Target, the TIR-like domain-containing bacterial Thoeris protein ThsB: MAANVFVSYDHDDQKQVGGFRLLKNNPKHPLDFHDHSLKEPVTGRSGKSIKYPPSDPRSKPVRDEILKKFDRCSKLVVLIGDGTHKSDWVEWEINTFFKMKKELSGENTWKRIRGMTLKGSDQATIPSALLNQSTKVLAWDPEALDKWLDQDPDA

Starting design, a 65-residue minibinder: QYDDLEVVGEALLRFEREGDAASLEALKAKLAEFGPRNRLWRYAYERIKDFTPAQFAEWLAAPPR

The predicted pose of the binder on its target:
Amino acid sequence: MAANVFVSYDHDDQKQVGGFRLLKNNPKHPLDFHDHSLKEPVTGRSGKSIKYPPSDPRSKPVRDEILKKFDRCSKLVVLIGDGTHKSDWVEWEINTFFKMKKELSGENTWKRIRGMTLKGSDQATIPSALLNQSTKVLAWDPEALDKWLDQDPDA
Amino acid sequence: QYDDLEVVGEALLRFEREGDAASLEALKAKLAEFGPRNRLWRYAYERIKDFTPAQFAEWLAAPPR
């Protein structure tokens, strides 16, 4: 059975991440994304696009959609650009995914999450949520990431 | 082969802004250009080559199967 992988990223990195979106339904590792900036249900009454933080009650539809995706996913990949450590949504996604999978995988839960720095971001600050969960972070190496995606976290 | 990610990503963002046949065909052309060097882009091209703009937009929004 193919394992769905949720890909967490900062909106400012969407050019590099865009190519990964076209790999959805890859028969080996189907990728799942949520784009908070372009197709989110964000209400701006003055004609401005407004993005609410995860804690805001108005973010509930977005949180619920992400939770449904997490339920279908066995792994989380965090693509780390220069601003990813500042994204409240990335932080929320990491912490929430870990909490959900910890109820299922216990001390093996760290095997379900991996960071990878994006091209040109080798010196990026690593999101503290990844560090706090003892997850590993790769430098830009899509082949190493692909090998990790093949691993069974419950083996 | 992942060096092509930004070029493909820019073409995709153009489609999301414009949503028309021209922007979709530009994206398909980039995937076809990169396909001989990278089977992931060939896979992506084969996946979307027959989509209309409306079908592609719907496919992008849908969860993976």

The site centres on a target helix running from Gln14 to Asn25. It offers positive charges at Lys15 and Arg21, a flat patch at Gly18 and Gly19, and hydrophobic side chains at Leu22 and Leu23. The loop from Asn26 to His34 borders it, as do Lys119 and Trp140. The binder has four helices and lays the first along the target helix.

All structures and binding effects here are computed predictions, with no experimental measurement behind them. Each variant is made from, and compared with, the best design so far, called the reference.

## Variant 1: position 9

Would one anticipate the G9K variant to bind the target less well than the reference?

Prediction: Yes, weaker binding is anticipated. Gly9, in the binder's first helix, lies just within reach of the target's Lys15, Gly18 and Gly19. With lysine there, no reliable bound arrangement emerges. Glycine lets helices approach closely, so a long side chain probably lacks room, and its charge may also repel Lys15. The starting design remains the reference.

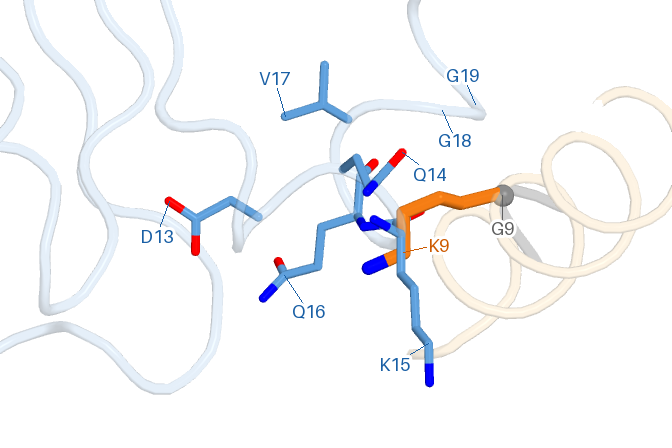
G9K overlaid on the earlier pose near target Lys15, Gly18 and Gly19, with the old side chain in grey, the new one in orange and target residues in blue. Each close-up shows one of several predicted models, with close polar atoms joined by dashes; the text counts only contacts that most of the models share.

## Variant 2: position 56

Would F56S disrupt binding to the target?

Prediction: Yes, modelled binding is disrupted. Phe56, in the binder's fourth helix, rests against target Leu22, and the serine variant cannot be placed on the target with confidence. A small polar side chain presumably fails to cover the leucine and may also loosen the binder's own core. Phe56 stays.

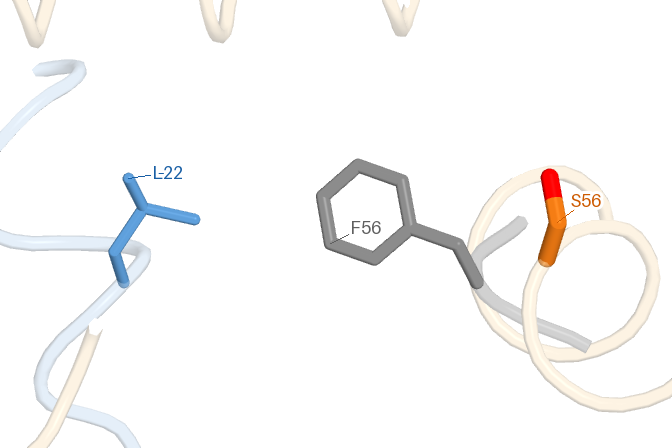
F56S overlaid on the earlier pose beside target Leu22.

## Variant 3: positions 6 and 31

How would you characterise the impact of E6R and L31R on the bound state?

Prediction: The bound state is destabilised. In the reference, binder Glu6 lies against target Lys15, and Leu31 in the second helix meets target Leu22. The variant's placement is uncertain. One arginine would bring like charges together and the other would put a charge into a hydrophobic contact, so either could be responsible. Neither is kept.

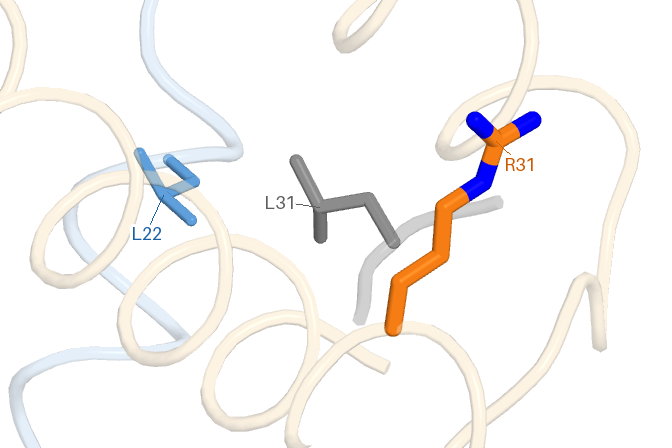
L31R overlaid on the earlier pose beside target Leu22.

## Variant 4: positions 10, 60 and 62

Is complex formation with the target favoured or disfavoured by E10Q, L60F and A62W?

Prediction: Neither; formation is about as favourable as before. Binder Gln10 still touches target Lys15 but lacks the salt bridge that Glu10 makes. Binder residues 60 and 62 give up backbone hydrogen bonds to target Lys24. Phe60 instead leans on Arg21 and Leu22, while Trp62 only grazes Asp32 and Phe33. The binder shifts, and gains and losses may cancel. The reference is unchanged.

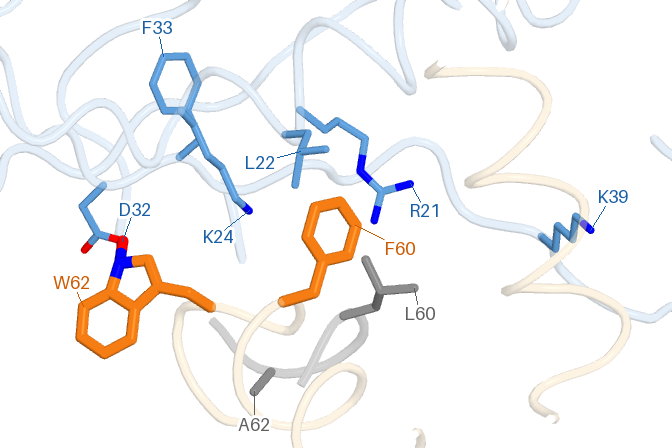
L60F and A62W with target Arg21, Leu22, Lys24, Asp32 and Phe33.

## Variant 5: position 40

Is binding to the target diminished in the L40D variant?

Prediction: No; computed binding is greatly enhanced. Position 40, in the binder's third helix, touches target Leu23 as either leucine or aspartate, so its own contact does not explain the gain. The binder does settle differently. Its Leu5 and Trp41 now reach Leu23 and its Glu6 meets Gln16, while contacts from Tyr2 to target Trp140, Asp3 to Lys119 and Leu5 to Phe20 disappear. The benefit may come from this repositioning. The L40D variant becomes the reference.

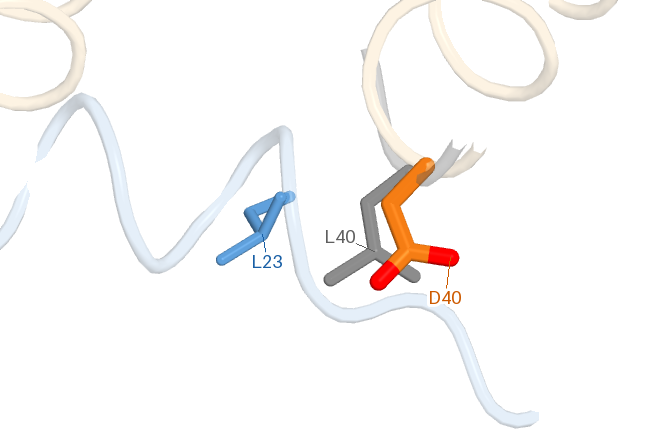
L40D beside target Leu23, with the old binder overlaid on the new pose.

## Variant 6: positions 1, 27 and 40

Is the variant carrying Q1T, L27Y and D40L a weaker or stronger partner for the target?

Prediction: Much weaker, it appears. In the reference, binder Gln1 brushes target Lys119, Leu27 sits against Leu22, and Asp40 against Leu23. The variant has no dependable pose. Undoing L40D probably costs something, but the starting design docks with Leu40, so another edit likely contributes, perhaps tyrosine crowding Leu22. All three are dropped.

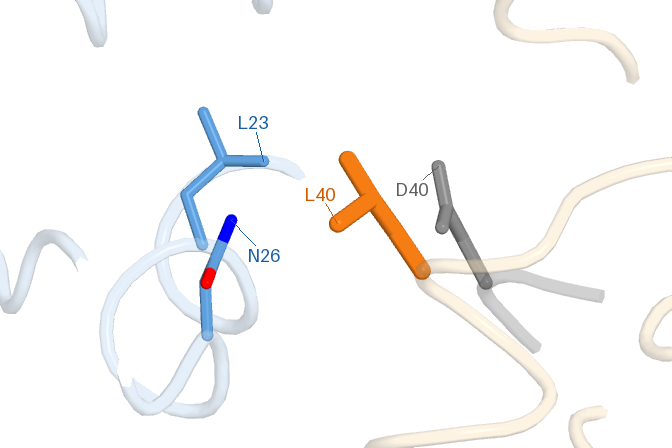
D40L with target Leu23 and Asn26.

## Variant 7: positions 1, 10 and 44

Would one anticipate the variant with Q1K, E10R and A44L to bind less well than the reference?

Prediction: Yes, far weaker binding is anticipated. Binder Lys1 finds no lasting partner, and Arg10 replaces the salt bridge to target Lys15 with a nearby like charge. In the third helix, Leu44 reaches target Leu22 and Asn26, where alanine scarcely meets Leu22, but binder Val8 and Leu27 lose their hold on Leu22. Charge repulsion is a plausible culprit, though it is not tested alone. The reference stands.

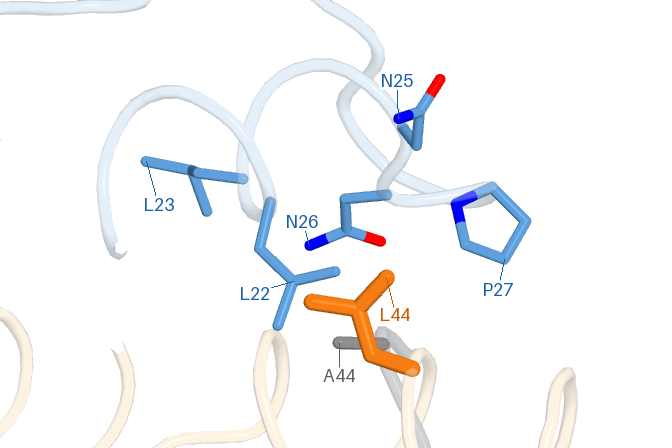
A44L with target Leu22, Leu23, Asn25, Asn26 and Pro27.

## Variant 8: positions 10 and 44

Would E10P and A44K disrupt binding to the target?

Prediction: Yes, binding is expected to suffer. Binder Lys44 lies against target Leu22 and Leu23 and hydrogen-bonds to their backbone and that of Asn25. Pro10 still touches target Lys15 but cannot form a salt bridge, and binder Glu6 loses contact with that lysine too. Proline tends to distort helices, which may outweigh the new bonds. Neither edit goes forward.

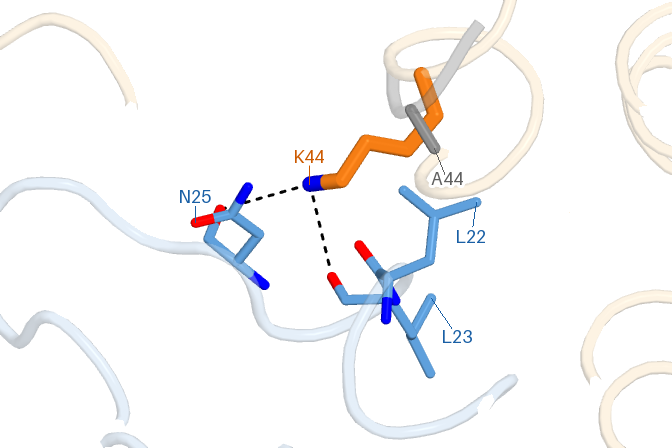
A44K with target Leu22, Leu23 and Asn25.

## Variant 9: positions 3 and 44

How would you characterise the impact of D3N and A44I on the bound state?

Prediction: The bound state is stabilised. Asp3, in the binder's opening loop, has no consistent partner in the reference, whereas Asn3 hydrogen-bonds to the backbone of target Lys119. Neighbouring Asp4 gains a salt bridge to the same lysine. Ile44 fits against target Leu22, Leu23 and Asn26, apparently filling space that alanine leaves empty. Unlike the earlier variants at position 44, this one retains Glu10, so the comparison does not show isoleucine to be the best of those side chains. Both edits enter the reference.

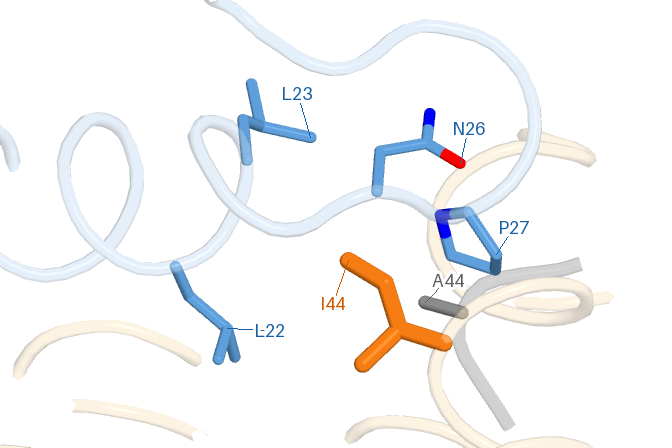
A44I with target Leu22, Leu23, Asn26 and Pro27.

## Variant 10: positions 4, 31 and 43

Is complex formation with the target favoured or disfavoured by D4E, L31Y and Y43D?

Prediction: Strongly disfavoured. Binder Glu4 preserves the salt bridge to target Lys119, and Tyr31 makes fuller contact with Leu22 than leucine does. However, the ring of binder Tyr43 rests on target Pro27 and Lys28, and Asp43 holds neither. Binder Ile44 and Trp59 also part from Leu22. Losing the ring is a likely cost, and Tyr31 may displace its neighbours. None of the edits is retained.

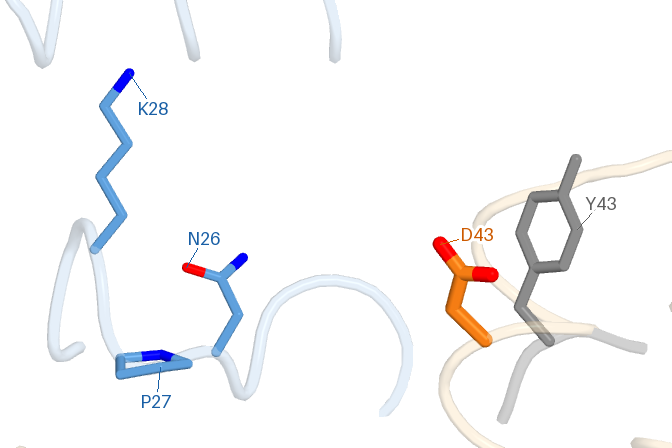
Y43D with target Asn26, Pro27 and Lys28.

## Variant 11: positions 27, 56 and 60

Is binding to the target diminished in the variant with L27F, F56L and L60E?

Prediction: Yes, modelled binding is sharply diminished. Binder Phe27 gains contact with target Leu22, but Leu56 falls short of it. Glu60 loses the light touch that leucine has on Leu22 and Asn25. Read alongside F56S, this suggests that position 56 needs a large hydrophobic side chain, although the other edits may share the blame. The reference is kept.

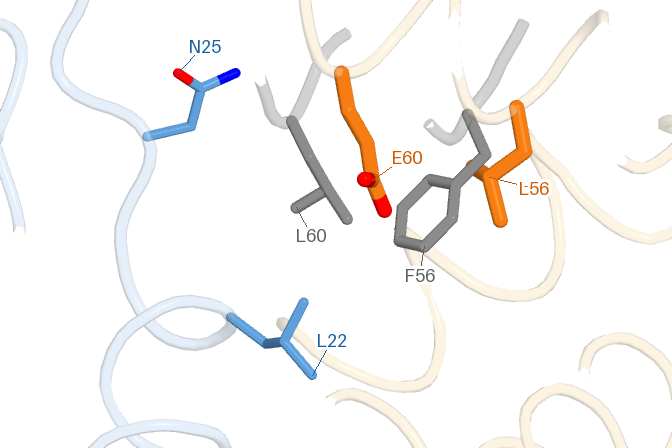
L60E and F56L with target Leu22 and Asn25.

## Variant 12: positions 9, 59 and 65

Is the variant carrying G9H, W59L and R65A a weaker or stronger partner for the target?

Prediction: A far weaker one, it appears. In the reference, binder Gly9 faces the target's glycine patch, Trp59 covers Leu22 and Asn25 with a backbone hydrogen bond to the latter, and Arg65 just reaches Asp32. No trustworthy complex emerges for the variant. Histidine may crowd the helices, as lysine seems to, and losing the broad tryptophan ring could add to the damage. The edits are discarded.

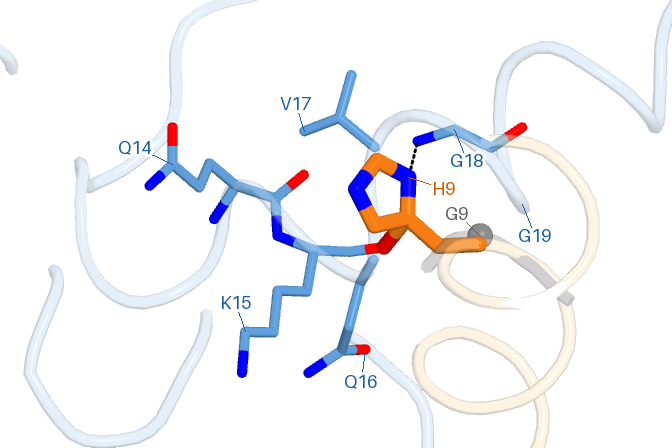
G9H facing the target helix from Gln14 to Gly19.

## Variant 13: position 3

Would one anticipate the N3R variant to bind the target less well than the reference?

Prediction: Yes, a weaker interaction is anticipated. Binder Arg3 makes no stable contact, so the hydrogen bond to the backbone of target Lys119 goes. The salt bridge from binder Asp4 goes too, although Tyr2 now touches Lys119. A short neutral side chain seems to suit this spot beside a lysine better than a long positive one. Asn3 stays.

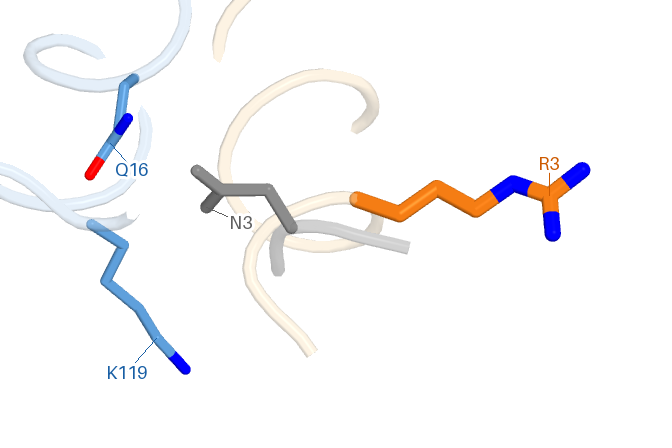
N3R with target Gln16 and Lys119.

## Variant 14: positions 12, 58 and 60

Would L12F, E58A and L60T disrupt binding to the target?

Prediction: No, they enhance computed binding. Leu12 in the binder's first helix meets only target Gly18, whereas Phe12 spans Gly18, Arg21 and Leu22. A flat ring suits the open surface over a glycine and the hydrocarbon stem of an arginine. Binder position 58 stays clear of the target, and Thr60, like leucine, only skims Leu22 and Asn25. Elsewhere, binder Leu13 gains Gly18, and Leu27 meets Leu22 as Trp59 leaves it. Phe12 is the most visible explanation, but it is not isolated. All three edits join the reference.

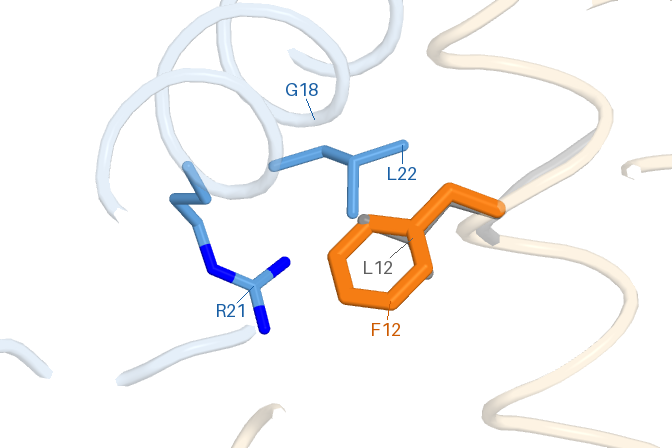
L12F with target Gly18, Arg21 and Leu22.

## Variant 15: positions 16 and 60

How would you characterise the impact of E16L and T60H on the bound state?

Prediction: The bound state is destabilised. Binder Glu16 forms a salt bridge with target Arg21, which Leu16 hardly reaches. His60 gains contact with target Asn25, but binder Asp40 loses the hydrogen bond to Asn26 that it has in this reference. The added packing probably cannot repay these polar losses. Neither edit is adopted.

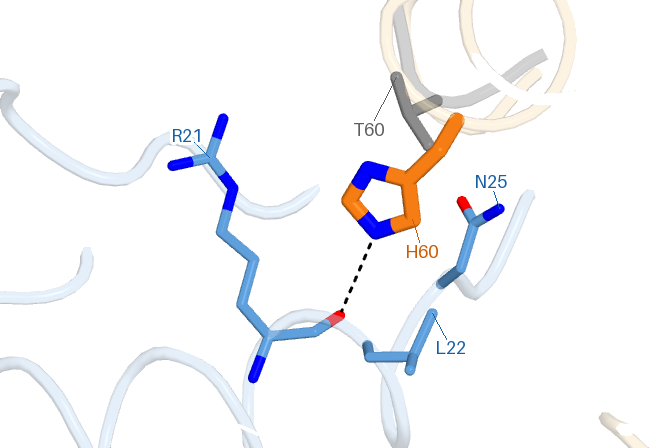
T60H with target Arg21, Leu22 and Asn25.

## Variant 16: position 65

Is complex formation with the target favoured or disfavoured by R65K?

Prediction: Neither; formation is essentially unaffected. The binder's terminal Arg65 lies on target Pro30 and forms a salt bridge with Asp32, while Lys65 only brushes Asp32. Contacts at a mobile chain end may contribute little. The reference keeps Arg65.

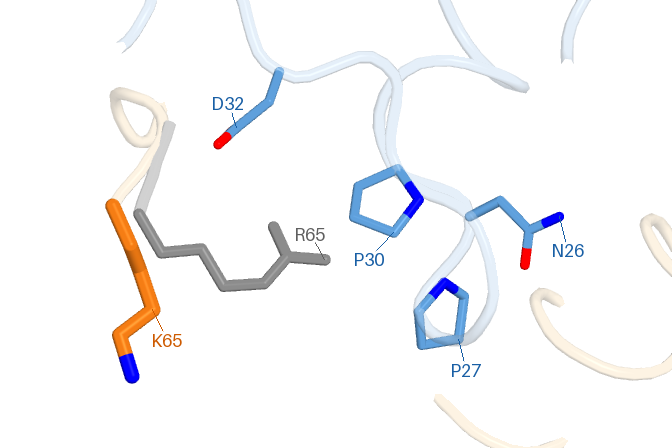
R65K with target Asn26, Pro27, Pro30 and Asp32.

## What the target wants

The best design is variant 14, which carries D3N, L12F, L40D, A44I, E58A and L60T. It has a confidently modelled interface and is predicted to bind far better than the starting design.

Final sequence: QYNDLEVVGEAFLRFEREGDAASLEALKAKLAEFGPRNRDWRYIYERIKDFTPAQFAAWTAAPPR

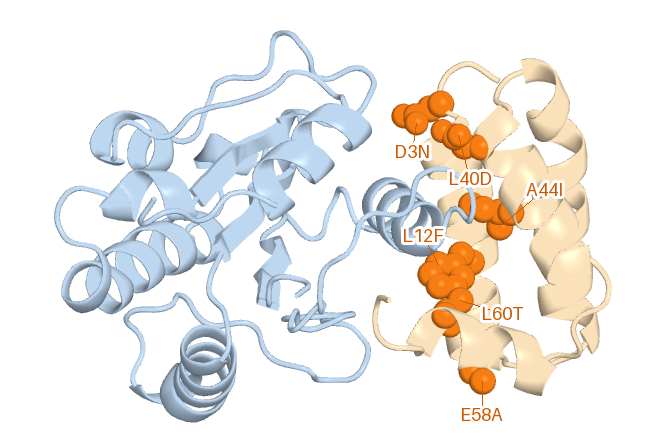
The whole final complex, with the target in pale blue, the binder in pale orange and side chains that differ from the start as orange spheres.

The predictions favour hydrophobic cover around target Leu22 and Leu23, supplied by binder Phe12, Leu27, Trp41, Ile44 and Phe56. Of these, Phe56 has support from a single edit. Binder Leu5 and Leu13 lie along the target helix, with Gly9 apparently leaving room for close approach. Tyr43 and Trp59 supply rings against target Pro27 and Asn25, respectively.

Around this centre, the predictions favour acidic binder residues facing the target's positive charges: Asp4 at Lys119, Glu6 and Glu10 at Lys15, and Glu16 at Arg21, although Gln10 is tolerated in one combination. Short polar side chains suit binder positions 3 and 40. Asp40 gives the one large gain traceable to a single edit, and in the final model it hydrogen-bonds to target Asn26. Position 65 accepts arginine or lysine.

The predictions argue against bulk at binder position 9, a smaller side chain at 56 and arginine at 3. Less directly, since these come in combination, they discourage positive charge facing target Lys15, proline within the binder's first helix and removal of the ring at 43. New contacts alone do not ensure better predicted binding, especially when established ones are lost in exchange.